The target is the bacterial RelE/StbE replicon stabilization toxin.

Target sequence: MSYELAFLDEALKEWRKLDSTMRDQFKAKLAERLENPNIPSARLHGAKERYKIKLRSAGYRLVYEVRDLELLVLVVAVGKRERNEIYKTAARRKAD

Starting nanobody binder, numbered sequentially along the chain: EVQLLESGGGLVQPGGSLRLSCAASGRTSRISSMAWFRQAPGKERELVSEITRRGLALYADSVKGRFTISRDNSKNTLYLQMNSLKPEDTAVYYCNALQTGSSGVTDYWGQGTLVTVSS

A model of the two together, with the target as the first chain:
């Protein structure tokens, strides 16, 4: 059973600001992650239900939250990794 | 599938106005946001404006204060009101719908409508 993908509104705004190369790469990785989103190596430290996707060459990260009961993958933030700004931003965002 | 059809493009003088429309049909219930992009000759396609399902709007800096995005959910139609048009607004304008679901992220694009701003 596949997970459903959704975005927080703030994450959608960040998504739209990405160039097309970044969006295409994240689209491919998100489609792959929906098959099995609870990947231990991608888990954020101190956040049991939150995981990252990173792009190899660009320094961009996408943070998502998994809700197993709802079969939901919720994109919380998308942005550059610089000085952990993306993770600070994601930590301030609640999925409710 | 979602189909998008733009209309409202044309030739207009600098300082003039146009209103673009984008009619959406098909499986429109899972559209998370809609947007206008534009592409001038020799340039990459760029975001002009976006509106989310809840009505949150985003604008490129170059169009803020001149363009207004809106959506009529009863007609499944996206609009772009373009005022104070400048020659640099000349481009093919594309409607985009972003759908999310179990397949990930899917973009749907219209065929485009040409806007020419020239005297």
């Amino acid at each position: 059973m596949s997970y459903e993908l959704a975005f927080l509104d703030e994450a959608l705004k960040e998504w739209r600001k990405l160039d097309s190369t970044m969006r295409d790469q994240f689209k491919a990785k998100l489609a792959e992650r929906l098959e099995n989103p609870n990947i231990p190596s991608a888990r954020l430290h101190g956040a049991k239900e939150r995981y990252k996707i990173k792009l190899r060459s660009a320094g961009y990260r996408l943070v998502y939250e998994v809700r197993d009961l709802e079969l939901l993958v919720l994109v919380v933030a998308v942005g550059k990794r610089e000085r952990n700004e993306i993770y600070k931003t994601a930590a301030r965002r609640k999925a409710d | 599938e979602v189909q998008l059809l733009e209309s409202g493009g044309g030739l207009v003088q600098p300082g003039g106005s146009l209103r673009l429309s984008c009619a959406a049909s098909g499986r429109t219930s899972r559209i998370s946001s809609m947007a206008w992009f534009r592409q001038a000759p020799g340039k990459e396609r760029e975001l002009v404006s976006e509106i989310t399902r809840r009505g949150l709007a985003l604008y490129a800096d170059s169009v803020k204060g001149r363009f207004t995005i809106s959506r009529d959910n009863s007609k499944n139609t996206l609009y772009l009101q373009m005022n104070s048009l400048k020659p640099e607004d000349t481009a093919v304008y594309y409607c985009n719908a972003l759908q999310t679901g179990s397949s990930g992220v899917t973009d749907y694009w219209g065929q485009g409508t040409l806007v020419t701003v020239s005297s």

All structures and binding effects described here are computed predictions, not measurements.

Q: How would replacing the binder's Glu50 with Val and Gly101 with Leu change its engagement with the target?

A: Predicted engagement weakens. Glu50 in CDR2 forms a salt bridge with target Arg16, and Gly101 in CDR3 hydrogen-bonds backbone to backbone with target Leu5. In a changed pose, Val50 only grazes target Ala6 and Leu101 target Ala31. Losing the charge pair probably hurts, and the starting binder remains the reference, the design to beat.

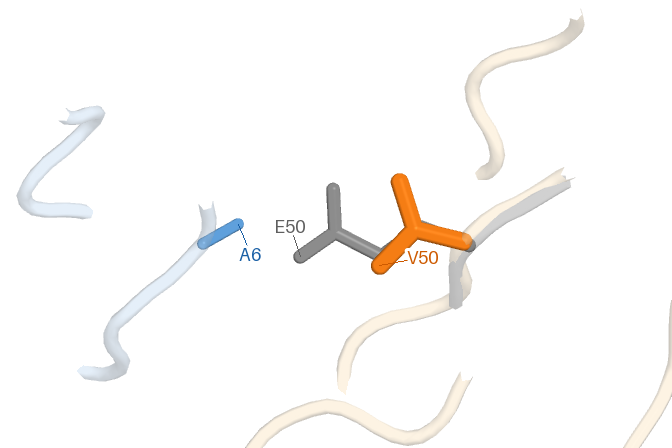
Glu50 to Val near target Ala6, with the old binder laid onto the new pose (old side chain gray, new one orange, target residues blue). The close-ups each come from a single predicted structure, whose polar contacts are dashed; the text goes by what most predictions agree on, which may be fewer bonds.

Q: Do Asn96 to Tyr and Asp107 to Gln, both in CDR3, weaken the interaction?

A: Yes, the predicted interaction is far weaker. Asn96 hydrogen-bonds to target Arg16, and Asp107 pairs with target Lys27. The binder now sits differently, with Tyr96 against target Leu12 and Gln107 brushing target Phe7, Leu12 and Trp15. These contacts seem a poor trade for the polar links, and the reference stays.

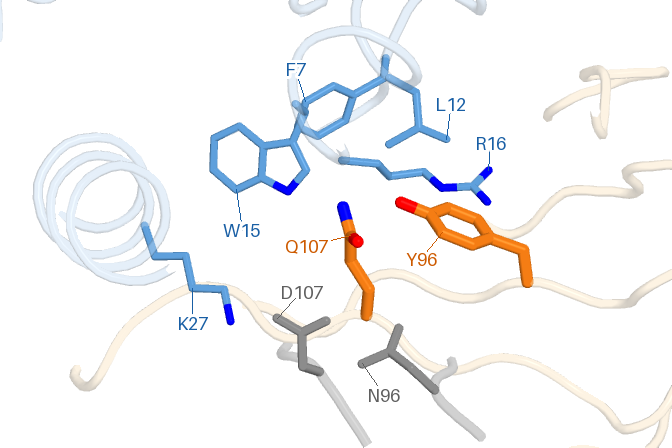
Asn96 to Tyr and Asp107 to Gln, with target Phe7, Leu12, Trp15, Arg16 and Lys27.

Q: If we swap in Leu56 to Phe in CDR2 and Ser103 to Asp in CDR3, does the binder hold on any differently?

A: Yes, it is predicted to lose some hold. Leu56 rests against target Asp9 and Lys13, and Ser103 skims target Ala31 and Leu34, but neither replacement keeps a stable contact. The binder's Arg30 also loses its salt bridge to target Glu4, and its Leu98 leaves target Leu12. Neither replacement is kept.

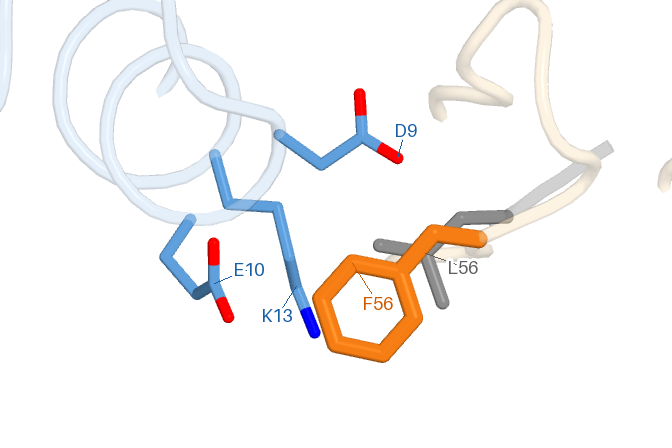
Leu56 to Phe, with target Asp9, Glu10 and Lys13.

Q: Up, down or flat: binding after Gly101 to Asp and Val105 to Ile in CDR3?

A: Sharply down, in the prediction. In the reference, Gly101 bonds to the backbone of target Leu5, and Val105 nestles against target Phe7, Trp15 and Lys27. The variant has no reliable pose, so contacts cannot say which replacement is responsible. Both are dropped.

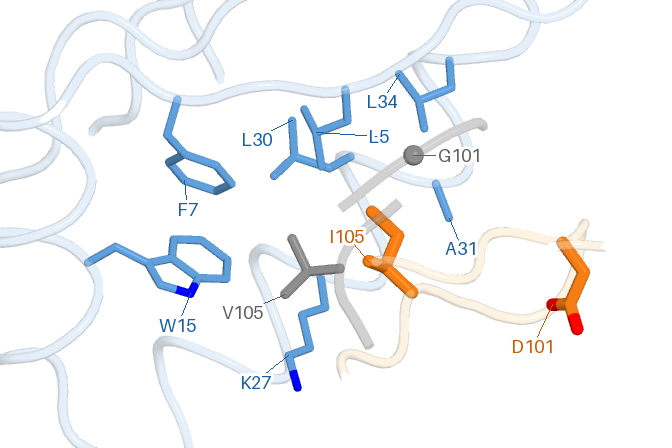
Gly101 to Asp and Val105 to Ile, with target Leu5, Phe7, Trp15, Lys27 and their neighbours.

Q: At a best estimate, do Ser102 to Tyr and Asp107 to Trp in CDR3 strengthen, weaken or preserve binding?

A: They weaken it, by this computed estimate. The pose changes, and Tyr102 has no lasting contact where Ser102 made a backbone hydrogen bond to target Glu4. Trp107 lies against target Phe7 and Trp15 but gives up the salt bridge to target Lys27. Aromatic packing apparently does not cover these losses, so the reference stands.

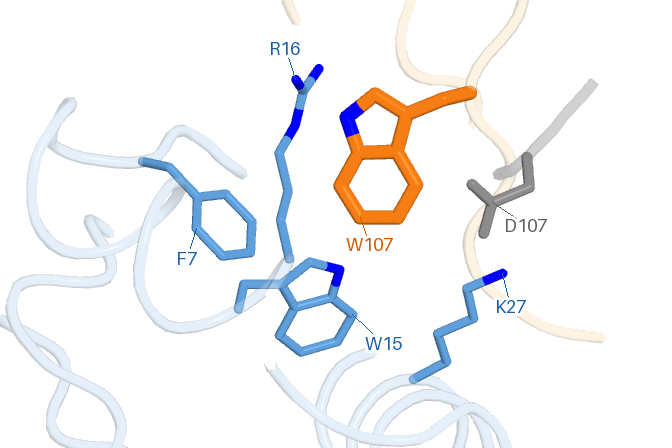
Asp107 to Trp, with target Phe7, Trp15, Arg16 and Lys27.

Q: Is binding lower or higher after Ser33 to Arg in CDR1 and Asp107 to Glu?

A: Predicted binding is much lower, and the binder cannot be placed with confidence. Ser33 hydrogen-bonds to target Arg16, so an arginine here could bring crowding and repulsion. Glu107 keeps the charge that pairs with target Lys27, though on a longer side chain. Their effects cannot be separated, and neither is kept.

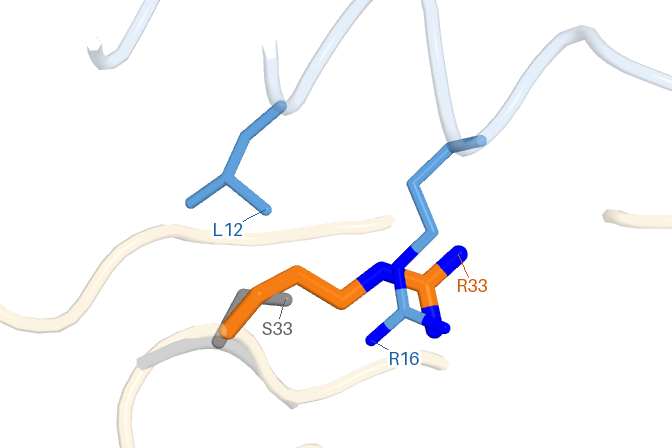
Ser33 to Arg laid onto the reference pose, with target Leu12 and Arg16.

Q: How would Arg30 to Asn in CDR1 and Gly104 to Ser in CDR3 change engagement?

A: Modelled engagement weakens greatly, with no dependable pose. Neutral Asn cannot reproduce Arg30's salt bridge to target Glu4. Gly104 lightly touches target Leu5 and Leu34, and a side chain there might restrict the loop. The reference is unchanged.

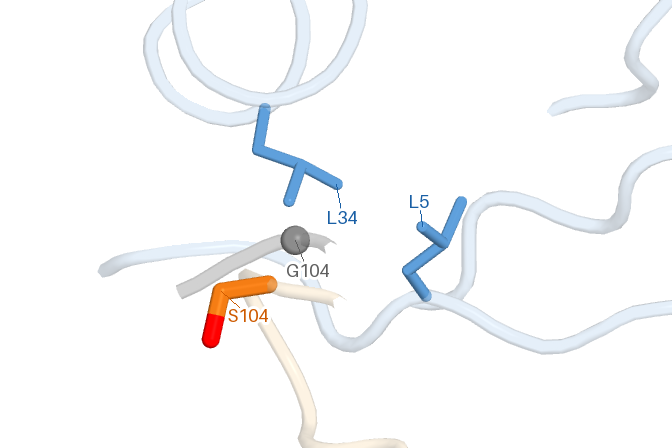
Gly104 to Ser laid onto the reference pose, with target Leu5 and Leu34.

Q: Do Ala35 to Lys in CDR1 and Ser102 to Asp weaken the interaction?

A: Yes, severely in the prediction, and no trustworthy pose emerges. Ala35 sits at the edge of target Arg16, while Ser102 bonds through its backbone to target Glu4. Each replacement would put like charges together, a plausible cause of the drop. Both are discarded.

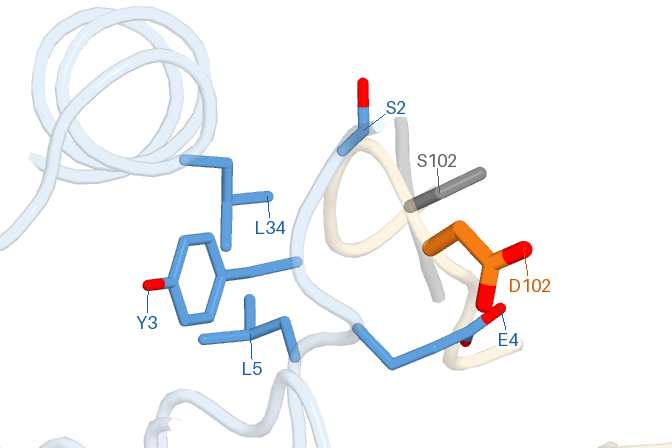
Ser102 to Asp laid onto the reference pose, with target Ser2, Tyr3, Glu4, Leu5 and Leu34.

Q: With Leu56 to Phe and Ser103 to Arg, does the binder hold on any differently?

A: Not really; the predicted hold is about the same, and the reference stays. Phe56 packs against target Asp9 and Lys13 as Leu did, and Arg103 skims target Ala31 and Leu34 as Ser did. The binder's Thr52 gains a hydrogen bond to target Asp9, and its Asp107 a salt bridge to target Arg16. The earlier Phe56 design differs only in having Asp103, so Arg suits that position better than Asp in this setting.

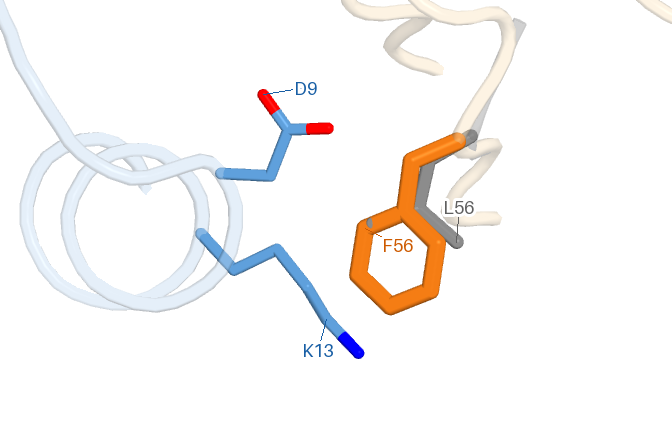
Leu56 to Phe, with target Asp9 and Lys13.

Q: Up, down or flat: binding after Leu58 to Asn in CDR2 and Ser103 to Arg?

A: Up, as computed, and this design becomes the reference. Asn58 lies against target Lys13 as Leu did, Arg103 still only skims target Ala31 and Leu34, and the binder's Ala35 now packs against target Arg16. A polar amide may be a better neighbour for lysine, but neither replacement can be credited alone.

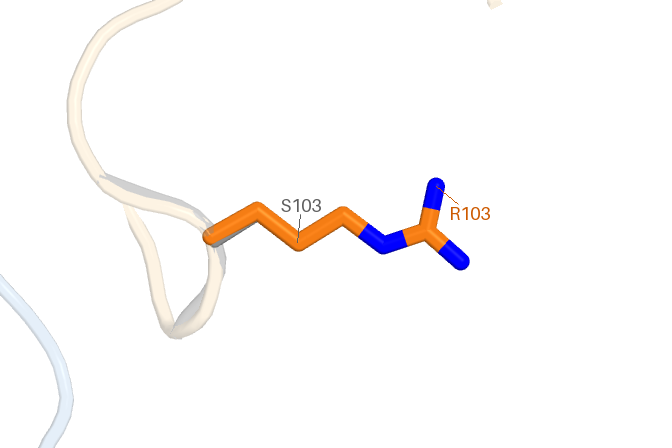
Ser103 to Arg, with no target residue close enough to be drawn.

Q: Would you estimate that Ser32 to Asn in CDR1 and Ser102 to Arg strengthen, weaken or preserve binding?

A: They are predicted to weaken it. Asn32 loses Ser32's light touch on target Leu12. Arg102 packs and forms a salt bridge with target Glu4, where Ser offered a backbone hydrogen bond. The binder's Thr100 gains packing on target Leu5, but its Ala35 slips off target Arg16. A new charge pair does not guarantee a better design, and the reference stays.

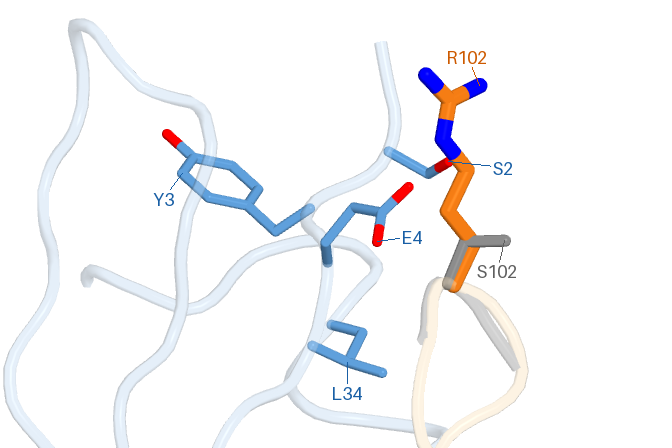
Ser102 to Arg, with target Ser2, Tyr3, Glu4 and Leu34.

Q: Is binding lower or higher after Ser32 to Ala and Gly101 to Asp?

A: Higher, by prediction, making this the new reference. Ala32 keeps the light contact with target Leu12. Asp101 only grazes target Glu4, Leu5 and Leu34, without glycine's backbone bond, while the binder's Thr100 gains packing on target Leu5. The contacts do not clearly explain the gain. Asp101 is tolerated here, which casts suspicion on Ile105 in their earlier pairing, although the rest of the binder has also changed.

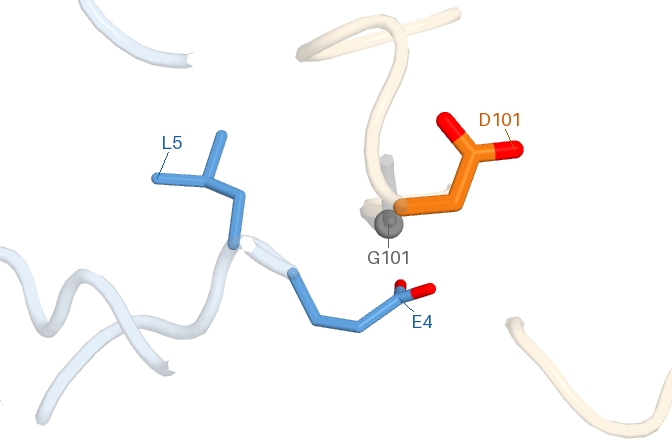
Gly101 to Asp, with target Glu4 and Leu5.

Q: How would Leu56 to Ser and, in CDR3, Thr106 to Ser change engagement?

A: Predicted engagement is essentially unchanged, so the reference is retained. Leu56 packs against target Asp9, whereas Ser56 just brushes target Asp9 and Lys13. Position 106 has no steady contact either way. The packing at position 56 appears dispensable.

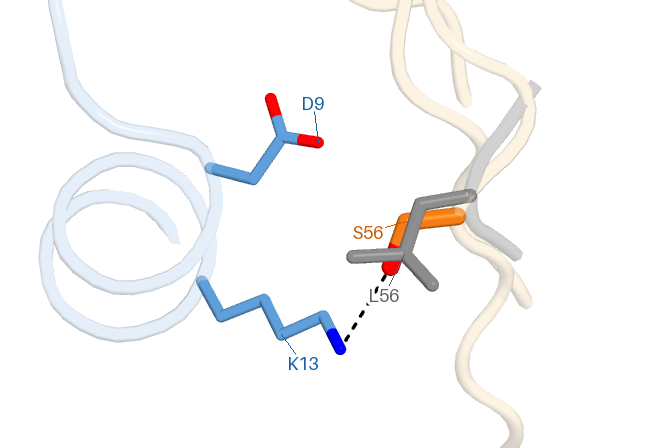
Leu56 to Ser, with target Asp9 and Lys13.

Q: Do Ala32 to Arg and Leu56 to Ile weaken the interaction?

A: Yes, the modelled interaction weakens. Arg32 grazes target Leu5 as well as the Leu12 that Ala touched, and Ile56 loosens the contact with target Asp9. Since position 56 tolerates Ser, a long charged side chain beside the target's leucines is the likelier problem, though it is not tested alone. Neither is kept.

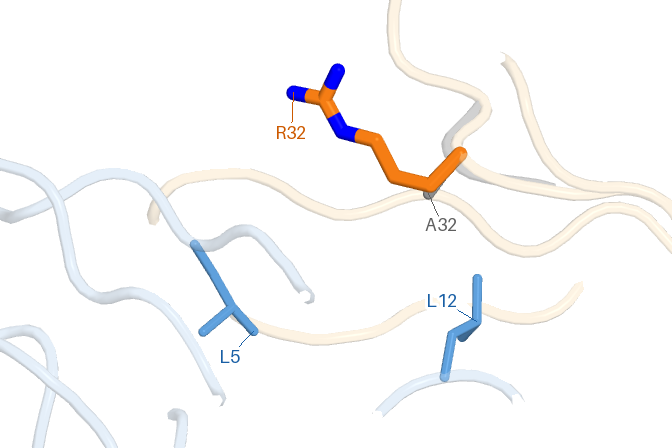
Ala32 to Arg, with target Leu5 and Leu12.

Q: If we swap in Arg30 to Val and Val105 to Leu, does the binder hold on any differently?

A: Yes, it is predicted to lose much of its hold. Val30 has no stable contact in place of the salt bridge to target Glu4. Leu105 keeps target Phe7, Trp15 and Lys27 and also reaches target Leu5, but the binder's Leu98 loses its packing on target Leu12 and Arg16. Extra bulk may displace the loop, adding to the cost of the lost charge. The reference stands.

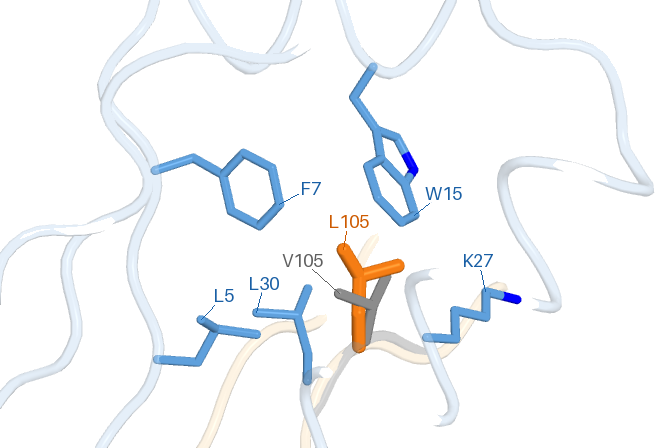
Val105 to Leu, with target Leu5, Phe7, Trp15, Lys27 and Leu30.

Q: Up, down or flat: binding after Asn58 to Tyr and, in CDR3, Leu98 to Glu?

A: Far down in the prediction, with no credible pose. Asn58 rests against target Lys13, and Leu98 against target Leu12 and Arg16. Glu might seem a partner for the arginine, but it probably puts charge where nonpolar packing is needed. The bulky Tyr may contribute too, and both are dropped.

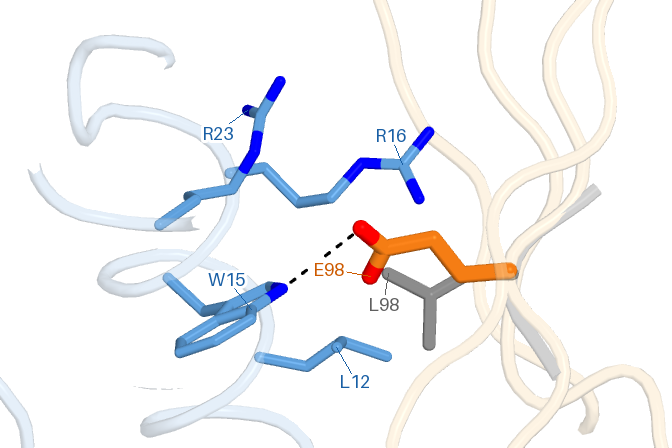
Leu98 to Glu, with target Leu12, Trp15, Arg16 and Arg23.

Q: At a best estimate, do Thr52 to Ser in CDR2 and Leu98 to Val strengthen, weaken or preserve binding?

A: They weaken it, by this computed estimate. Thr52 hydrogen-bonds to target Asp9 and packs against it and target Leu12, while Ser52 merely brushes Asp9. Val98 scarcely reaches target Leu12 and Arg16. Each replacement removes a carbon, which likely loosens the fit along this target helix. The reference stays.

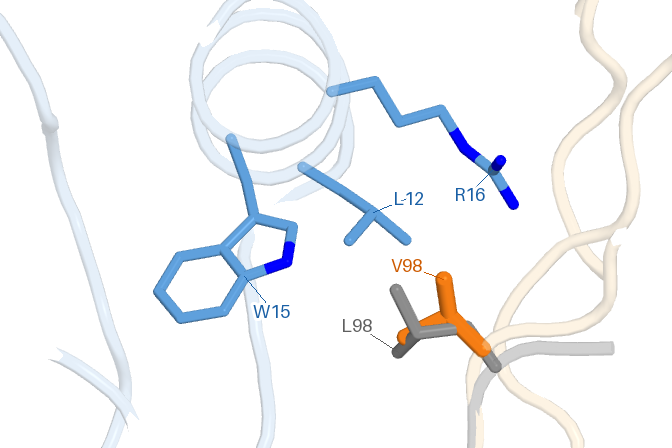
Leu98 to Val, with target Leu12, Trp15 and Arg16.

The best design overall carries Ser32 to Ala, Leu58 to Asn, Gly101 to Asp and Ser103 to Arg. It has a confidently modelled interface and is predicted to bind far better than the starting binder.

Its sequence: EVQLLESGGGLVQPGGSLRLSCAASGRTSRIASMAWFRQAPGKERELVSEITRRGLANYADSVKGRFTISRDNSKNTLYLQMNSLKPEDTAVYYCNALQTDSRGVTDYWGQGTLVTVSS

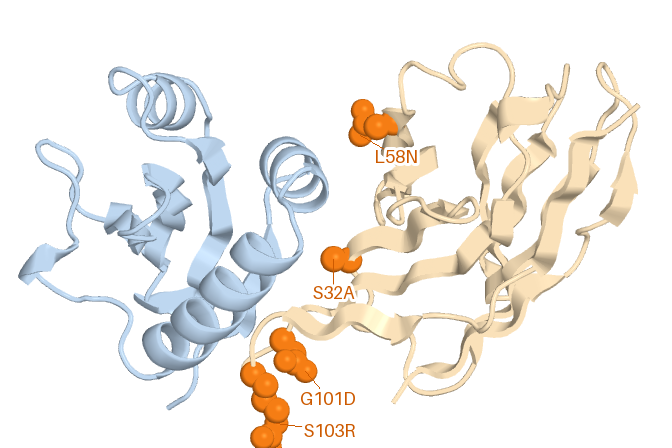
The final complex, with the target pale blue, the binder pale orange and the side chains that differ from the start as orange spheres.

The predictions favor a binder that complements the target's charges around a snug nonpolar core, though paired replacements leave individual roles inferred. Target Arg16 is met by the binder's acidic Glu50 and small polar Ser33 and Asn96, with Ala35 and framework Leu47 packed against it. Target Glu4 calls for positive Arg30, and target Lys27 for the short acid Asp107.

In the core, the predictions favor binder Leu98 against target Leu12 and Arg16, Val105 against target Phe7 and Trp15, and Thr52 at target Asp9. Binder Thr100 and Ser102 hydrogen-bond along the target strand at Leu5 and Glu4. A small side chain suits binder position 32 and Asn suits 58, while 56 tolerates several sizes.

They disfavor removing the salt bridges, placing like charges beside target Arg16 or Glu4, enlarging binder residues 102 or 105, and shortening or charging binder residue 98.